User: The target is an HPt domain-containing protein from Marinilabiliales bacterium.

Target sequence: MDRQTKIVDLTYLKSMSEGNDELIKEMIDIFKKQIPEFLTEMNSFYEQGKFESLGALAHKAKSSVYIMGMSDLAAKLKDFELLAKKGEKQETYPNYIKEFEKSCAAAIDELDQLFS

Starting nanobody, numbered sequentially: QVQLQESGGGLVQAGGSLRLSCAASGNVLSIANTGWYRQAPGKEREFVAGIFPDATVYADSVKGRFTISRDNAKNTVYLQMNSLKPEDTAVYYCAALDADDETRYWGQGTQVTVSS

Computed backbone of the complex, before any changes:
Amino acid sequence: MDRQTKIVDLTYLKSMSEGNDELIKEMIDIFKKQIPEFLTEMNSFYEQGKFESLGALAHKAKSSVYIMGMSDLAAKLKDFELLAKKGEKQETYPNYIKEFEKSCAAAIDELDQLFS
Amino acid sequence: QVQLQESGGGLVQAGGSLRLSCAASGNVLSIANTGWYRQAPGKEREFVAGIFPDATVYADSVKGRFTISRDNAKNTVYLQMNSLKPEDTAVYYCAALDADDETRYWGQGTQVTVSS
């Protein structure tokens, strides 16, 4: 019985890269660099009340985590995108951002152990 | 579902240029990334270039010669191929990853032939 939760799934990256490990590592490095930028911009748009921009950013983040095989987080980001573009349930946005941060931090830790 | 249509292939002399187009239709808002691949006779398919939110990646063999870009208004991804070499001869395919159904969709391919 395996109790560890798998956060990332590299099946798509391996398929897309056609077996090129250097390309896979490059795409992982891009992902790692994007996460702090997403978080900085998400918090900034939230504080400024720019919810349509926050929704567009959630859309970009959804695509990035989906490529890493993080389907559950991608589904949550889709919900967040749709709410933010309508400006609805604004009190829930910090929790969406916090969950995004936590899941991505766990994903990066997992990737570091696979490639350290 | 996503449908992809490639165009722009043909015969060109070494040193020449071509621009390939990949027009997407259907559920285009769910596309997480689009990429170009190629397959030469007797060889395995290989990755050429990919376009992601806020990032592009290239195979080493085409860096500096090929440029991938996107026109969101037309739902079209382009591959500008400059300084073509005979070893670039292949059928070129575009592929898009659909985040909603977790499926990679492929175009039919377009032949590029580079003569000496």
């Amino acid at each position: 019985m395996d109790r560890q939760t798998k956060i990332v799934d590299l099946t798509y990256l391996k398929s897309m890269s056609e077996g090129n490990d250097e390309l896979i590592k490059e795409m992982i490095d891009i992902f790692k660099k994007q996460i702090p930028e997403f978080l900085t911009e998400m918090n900034s748009f939230y504080e400024q009340g720019k919810f349509e921009s926050l929704g567009a950013l959630a859309h970009k983040a959804k695509s990035s985590v989906y490529i890493m095989g993080m389907s559950d987080l991608a589904a949550k980001l889709k919900d967040f995108e749709l709410l933010a573009k309508k400006g609805e349930k604004q009190e829930t946005y910090p929790n969406y951002i916090k969950e995004f941060e936590k899941s991505c931090a766990a994903a990066i830790d997992e990737l570091d152990q696979l490639f350290s | 579902q996503v449908q992809l249509q490639e165009s722009g292939g043909g015969l060109v002399q070494a040193g020449g240029s071509l621009r390939l187009s990949c027009a997407a239709s259907g559920n285009v808002l769910s596309i997480a990334n689009t990429g170009w691949y190629r397959q030469a006779p007797g060889k395995e398919r290989e990755f050429v270039a990919g376009i992601f939110p806020d990032a592009t990646v290239y195979a080493d063999s085409v860096k500096g010669r090929f440029t991938i870009s996107r026109d969101n208004a037309k739902n079209t991804v382009y591959l500008q191929m400059n300084s073509l070499k005979p070893e670039d001869t292949a059928v070129y395919y575009c592929a898009a990853l659909d985040a909603d159904d977790e499926t990679r969709y492929w175009g039919q391919g377009t032949q590029v032939t580079v003569s000496s």

Model: All structures and binding effects here are computed predictions, not experimental findings.

User: Would E102S hurt how this binder sticks to the target?

Model: No, likely no real effect. In the binder's CDR3, E102 rests against target Y66, and serine hydrogen-bonds to it instead, apparently an even trade. The starting design remains the current lead.

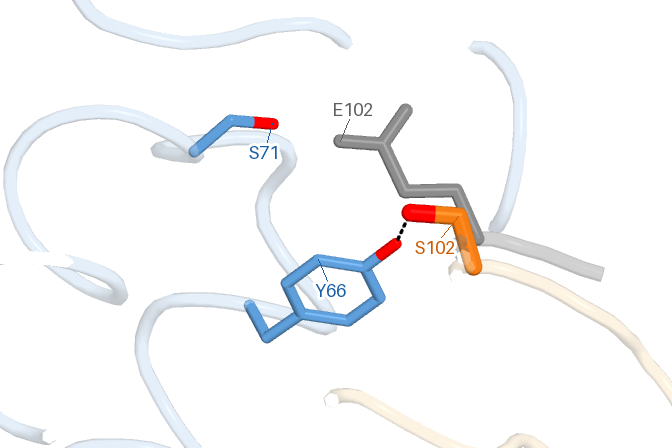
E102S near target Y66 and S71, with the old side chain gray, the new one orange and target residues blue. Here and below, any dashes link polar atoms that lie close in one sampled model; some don't hold up in repeat predictions, and the text doesn't count them.

User: Where does D54P land relative to the current lead?

Model: Below it, in the predictions. D54 in CDR2 lies against target K60 and forms a salt bridge with it. Proline cannot pair with that charge and only grazes target Q34. Binder N33 and F47 also lose some packing.

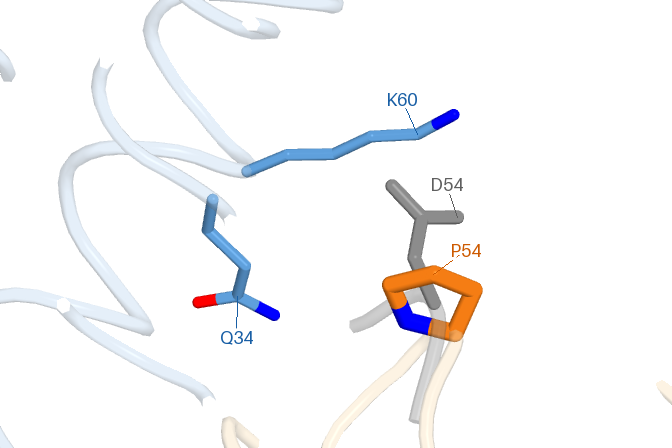
D54P with target Q34 and K60.

User: What happens to binding when the binder carries D98F?

Model: Predicted binding deteriorates. D98 in CDR3 only brushes target Y66, and phenylalanine finds no stable partner. Binder P53 slips off target S63, but the contacts don't clearly explain the loss.

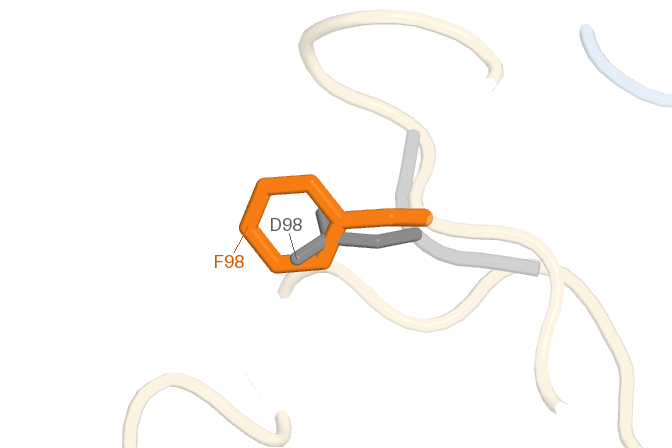
D98F, with no target residue close enough to draw.

User: Estimate whether D98F/D100R improves, impairs or maintains binding.

Model: It likely impairs binding severely, and the model finds no reliable binding arrangement. D100 in CDR3 normally forms a salt bridge with target K78. Since D98F alone costs less, placing a positive arginine by that lysine plausibly adds to the damage.

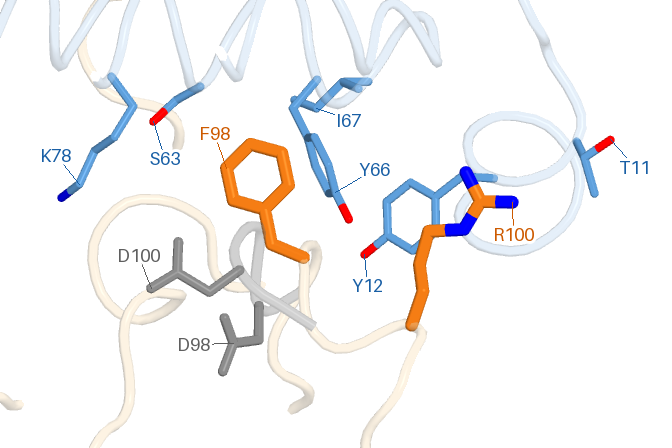
D98F/D100R with target residues including Y66 and K78.

User: I'm deciding whether to order N33S/F52A. Does it bind better or worse than the current lead?

Model: Worse; predicted binding drops. In CDR1, serine keeps N33's hydrogen bond to target Y12 and its contact with I67, but stops packing against Y12. In CDR2, F52 covers target M16, M27 and I67, whereas alanine hardly reaches I67. Uncovering that hydrophobic patch is a plausible cause, though the substitutions aren't separated.

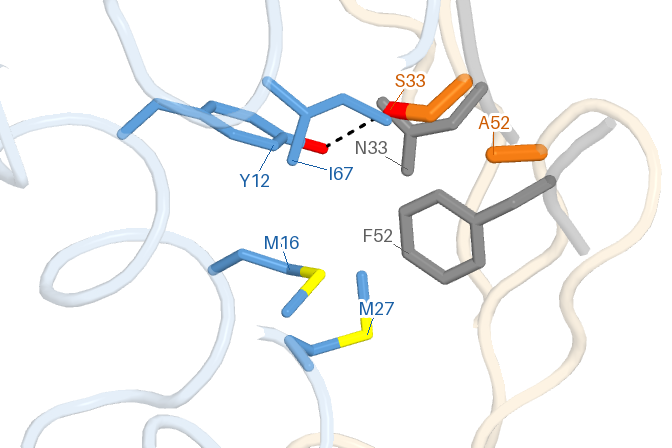
N33S/F52A with target Y12, M16, M27 and I67.

User: Should D100E be avoided?

Model: Not necessarily; it's predicted to be neutral. Glutamate keeps the salt bridge to target K78, suggesting that charge matters more here than length.

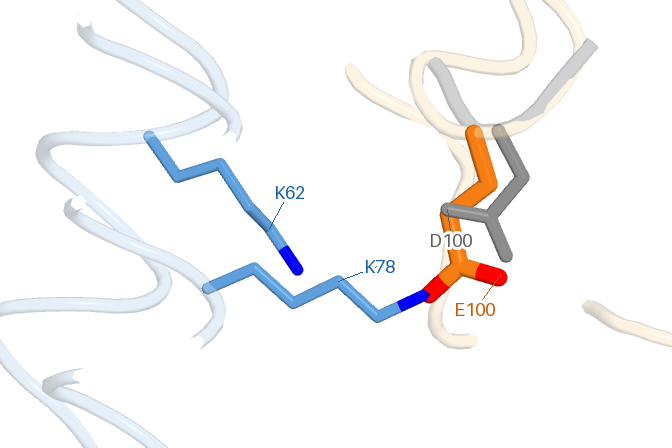
D100E with target K62 and K78.

User: Would P53A hurt binding?

Model: No, the predictions show little change. P53 in CDR2 sits against target K60 and S63, and its backbone hydrogen-bonds to Q34. Alanine only skims Q34, K60 and S64, so those original contacts appear dispensable.

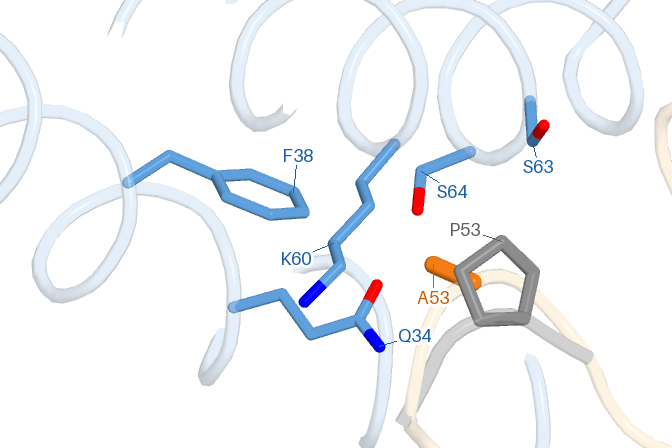
P53A with target residues including Q34, K60 and S63.

User: Where does A99D/R104D land?

Model: On par with the current lead, as modelled. In CDR3, D99 keeps alanine's contact with target Y66 and adds a hydrogen bond to S63. D104 gives up arginine's hydrogen bond and packing with target S15. Gain and loss may cancel, or neither may matter much.

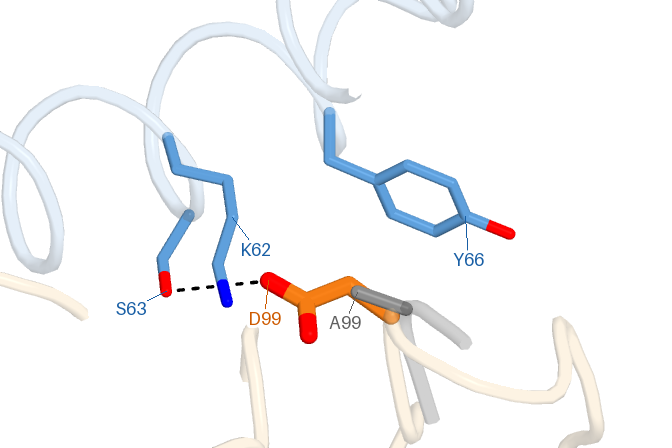
A99D with target K62, S63 and Y66.

User: What happens to binding with A55W?

Model: It is expected to deteriorate. A55 in CDR2 nestles against target I30. Tryptophan also reaches M27, but its bulk may displace the loop, as binder P53 loses its hydrogen bond to target Q34. P53A tolerates losing that bond, so it probably isn't the whole explanation.

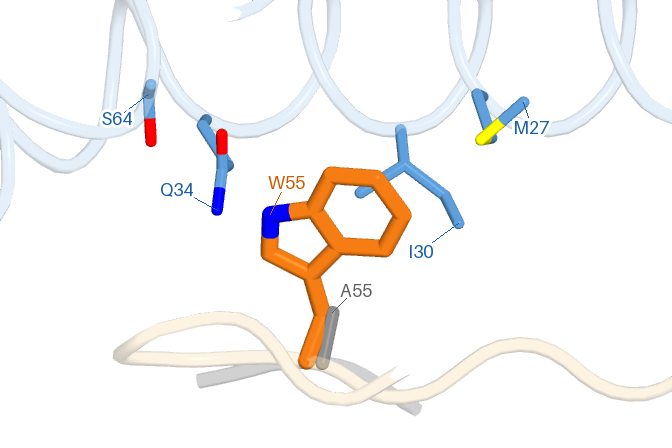
A55W with target M27, I30, Q34 and S64.

User: Does L29Y improve, impair or maintain binding?

Model: It improves predicted binding. L29 in CDR1 scarcely meets target H59. Tyrosine packs against that histidine, adds a backbone hydrogen bond to it, and hydrogen-bonds to target E81 and K85. A long ring with a polar tip seems well suited to this polar patch. L29Y becomes the current lead.

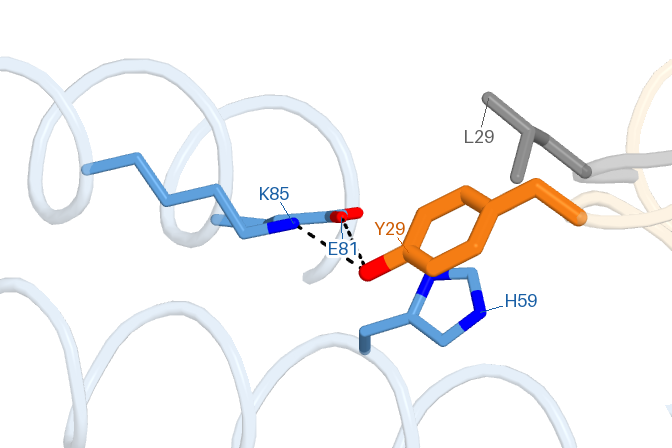
L29Y with target H59, E81 and K85.

User: Would adding E102S to this lead make it bind better or worse?

Model: Neither; it's computed to be about the same. Serine replaces glutamate's packing on target Y66 with hydrogen bonds, one involving backbone, but the exchange again brings no clear advantage. It isn't kept.

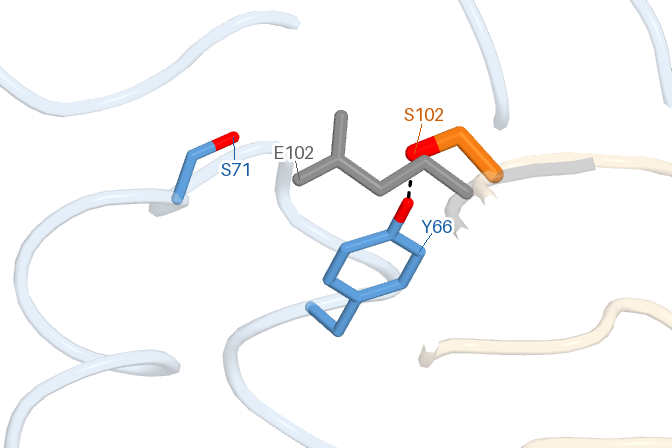
E102S with target Y66 and S71.

User: Should P53V/E102S be avoided?

Model: Not necessarily; the pair is neutral in the predictions. Valine loses the backbone hydrogen bond to target Q34 but settles against K60, S63 and S64, while S102 again bonds to target Y66. Binder position 53 seems to accept several small nonpolar residues. The lead is unchanged.

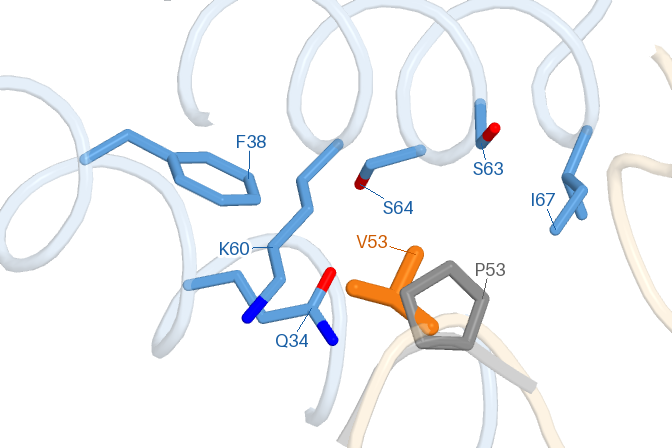
P53V with target residues including Q34, K60, S63 and S64.

User: Would Y29N/A99Y hurt?

Model: Yes, it's predicted to hurt. Asparagine loses tyrosine's hydrogen bonds to target H59, E81 and K85, keeping only a faint touch on H59. Y99 retains the contact with target Y66 and adds packing and a hydrogen bond with K62. Losing the Y29 network probably outweighs those additions, although A99Y could contribute to the drop.

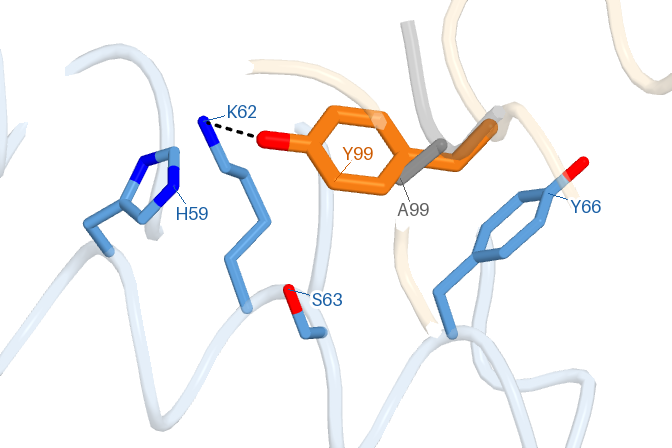
A99Y with target H59, K62, S63 and Y66.

User: Where does A99T/E102S land?

Model: Above the current lead, by prediction. Threonine leans on target Y66 as alanine does, and S102 trades packing for a hydrogen bond to the same tyrosine. E102S alone is neutral, which points to threonine or the combination, though the contacts don't show why. Both substitutions join L29Y in the new lead.

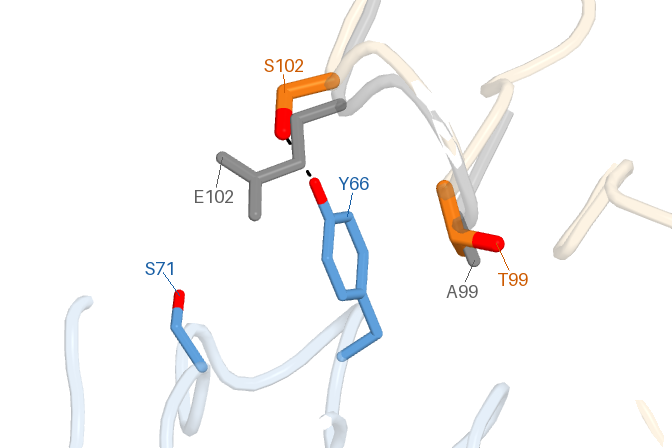
A99T/E102S with target Y66 and S71.

User: What happens to binding with P53V/L97F?

Model: Modelled binding deteriorates sharply. Valine again exchanges the hydrogen bond to target Q34 for contact with S64. L97 in CDR3 touches target Y12 and Y66, whereas phenylalanine leaves Y66 for M16. Binder Y29 loses its backbone bond to target H59, and binder A32 comes away from target S63 and I67. P53V is tolerated in an earlier step, so the larger ring is the likelier cause, though it isn't tested alone.

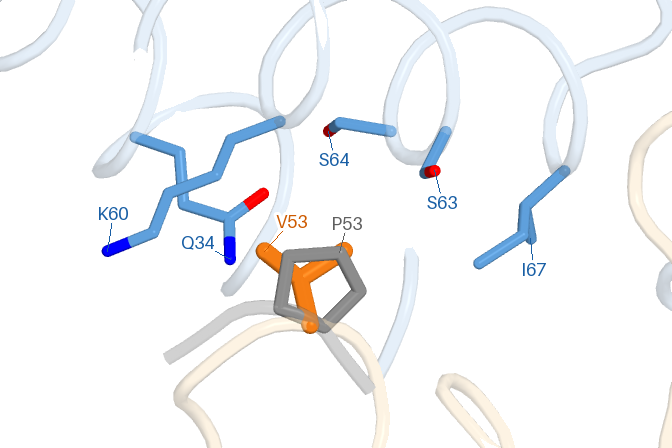
P53V with target Q34, K60, S63, S64 and I67.

User: Estimate the effect of F52N/Y58F.

Model: It likely impairs binding greatly. Polar N52 keeps target I67 but loses M16 and M27. Also in CDR2, Y58 has no lasting target contact, and phenylalanine only grazes target L23. Both variants that remove F52 fare poorly, suggesting the methionines need hydrophobic cover, though each carries a second substitution.

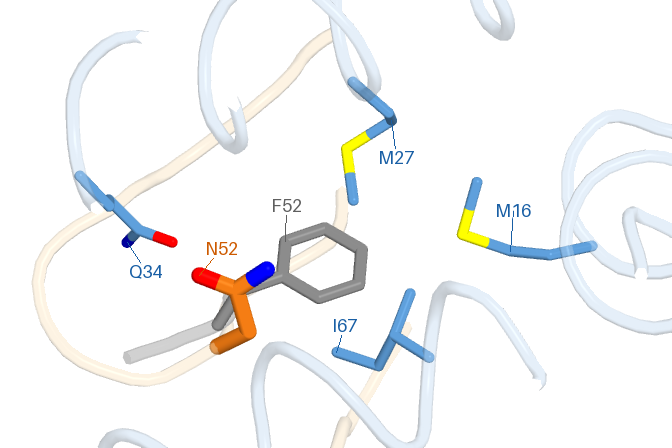
F52N with target M16, M27, Q34 and I67.

User: Does N33V bind better or worse than the current lead?

Model: Worse; predicted binding drops. Valine keeps target I67 and picks up M16, but loses both the packing and the hydrogen bond with Y12. New salt bridges, from binder K63 to target E26 and binder D100 to target K62, evidently don't compensate. This position seems to need a polar partner for the tyrosine.

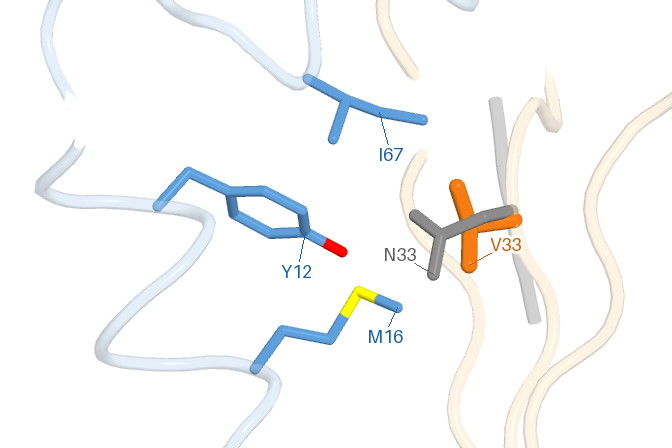
N33V with target Y12, M16 and I67.

User: Which design comes out best, and what does this target want?

Model: The best is L29Y/A99T/E102S, predicted to bind far better than the start, with a confidently modelled interface.

Final sequence: QVQLQESGGGLVQAGGSLRLSCAASGNVYSIANTGWYRQAPGKEREFVAGIFPDATVYADSVKGRFTISRDNAKNTVYLQMNSLKPEDTAVYYCAALDTDDSTRYWGQGTQVTVSS

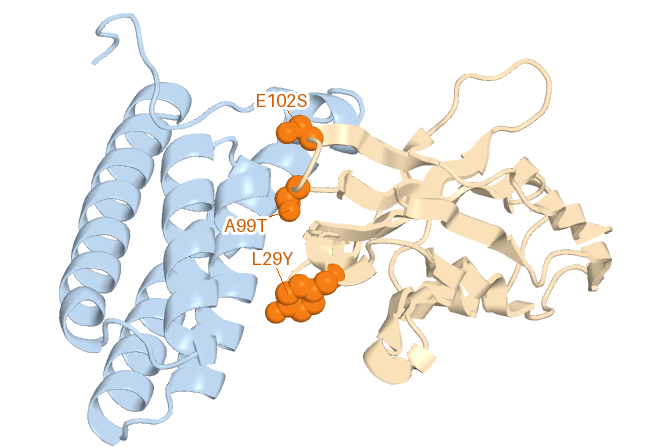
The final complex, with the target pale blue, the binder pale orange and side chains that differ from the start as orange spheres.

The predictions favor a hydrophobic center with well-matched polar groups around it. On the binder, F52 covers target M16, M27 and I67, while N33 hydrogen-bonds to target Y12 and L97 meets Y12 and Y66. Tyrosine at binder position 29 engages target H59, E81 and K85, the clearest gain from a single substitution.

Acidic residues suit the target's lysines: D54 for K60, and aspartate or glutamate at 100 for K78. The small polar pair T99 and S102 suits target Y66. Framework residues Y37, R45 and F47 also contact the target around M16, E18 and L23, but their importance is untested.

Binder position 53 tolerates alanine or valine. The predictions argue against proline at 54, bulky aromatics at 55 or 98, and valine at 33. On evidence from paired substitutions, they also disfavor a small or polar residue at 52, asparagine at 29, phenylalanine at 97 and a positive charge at 100.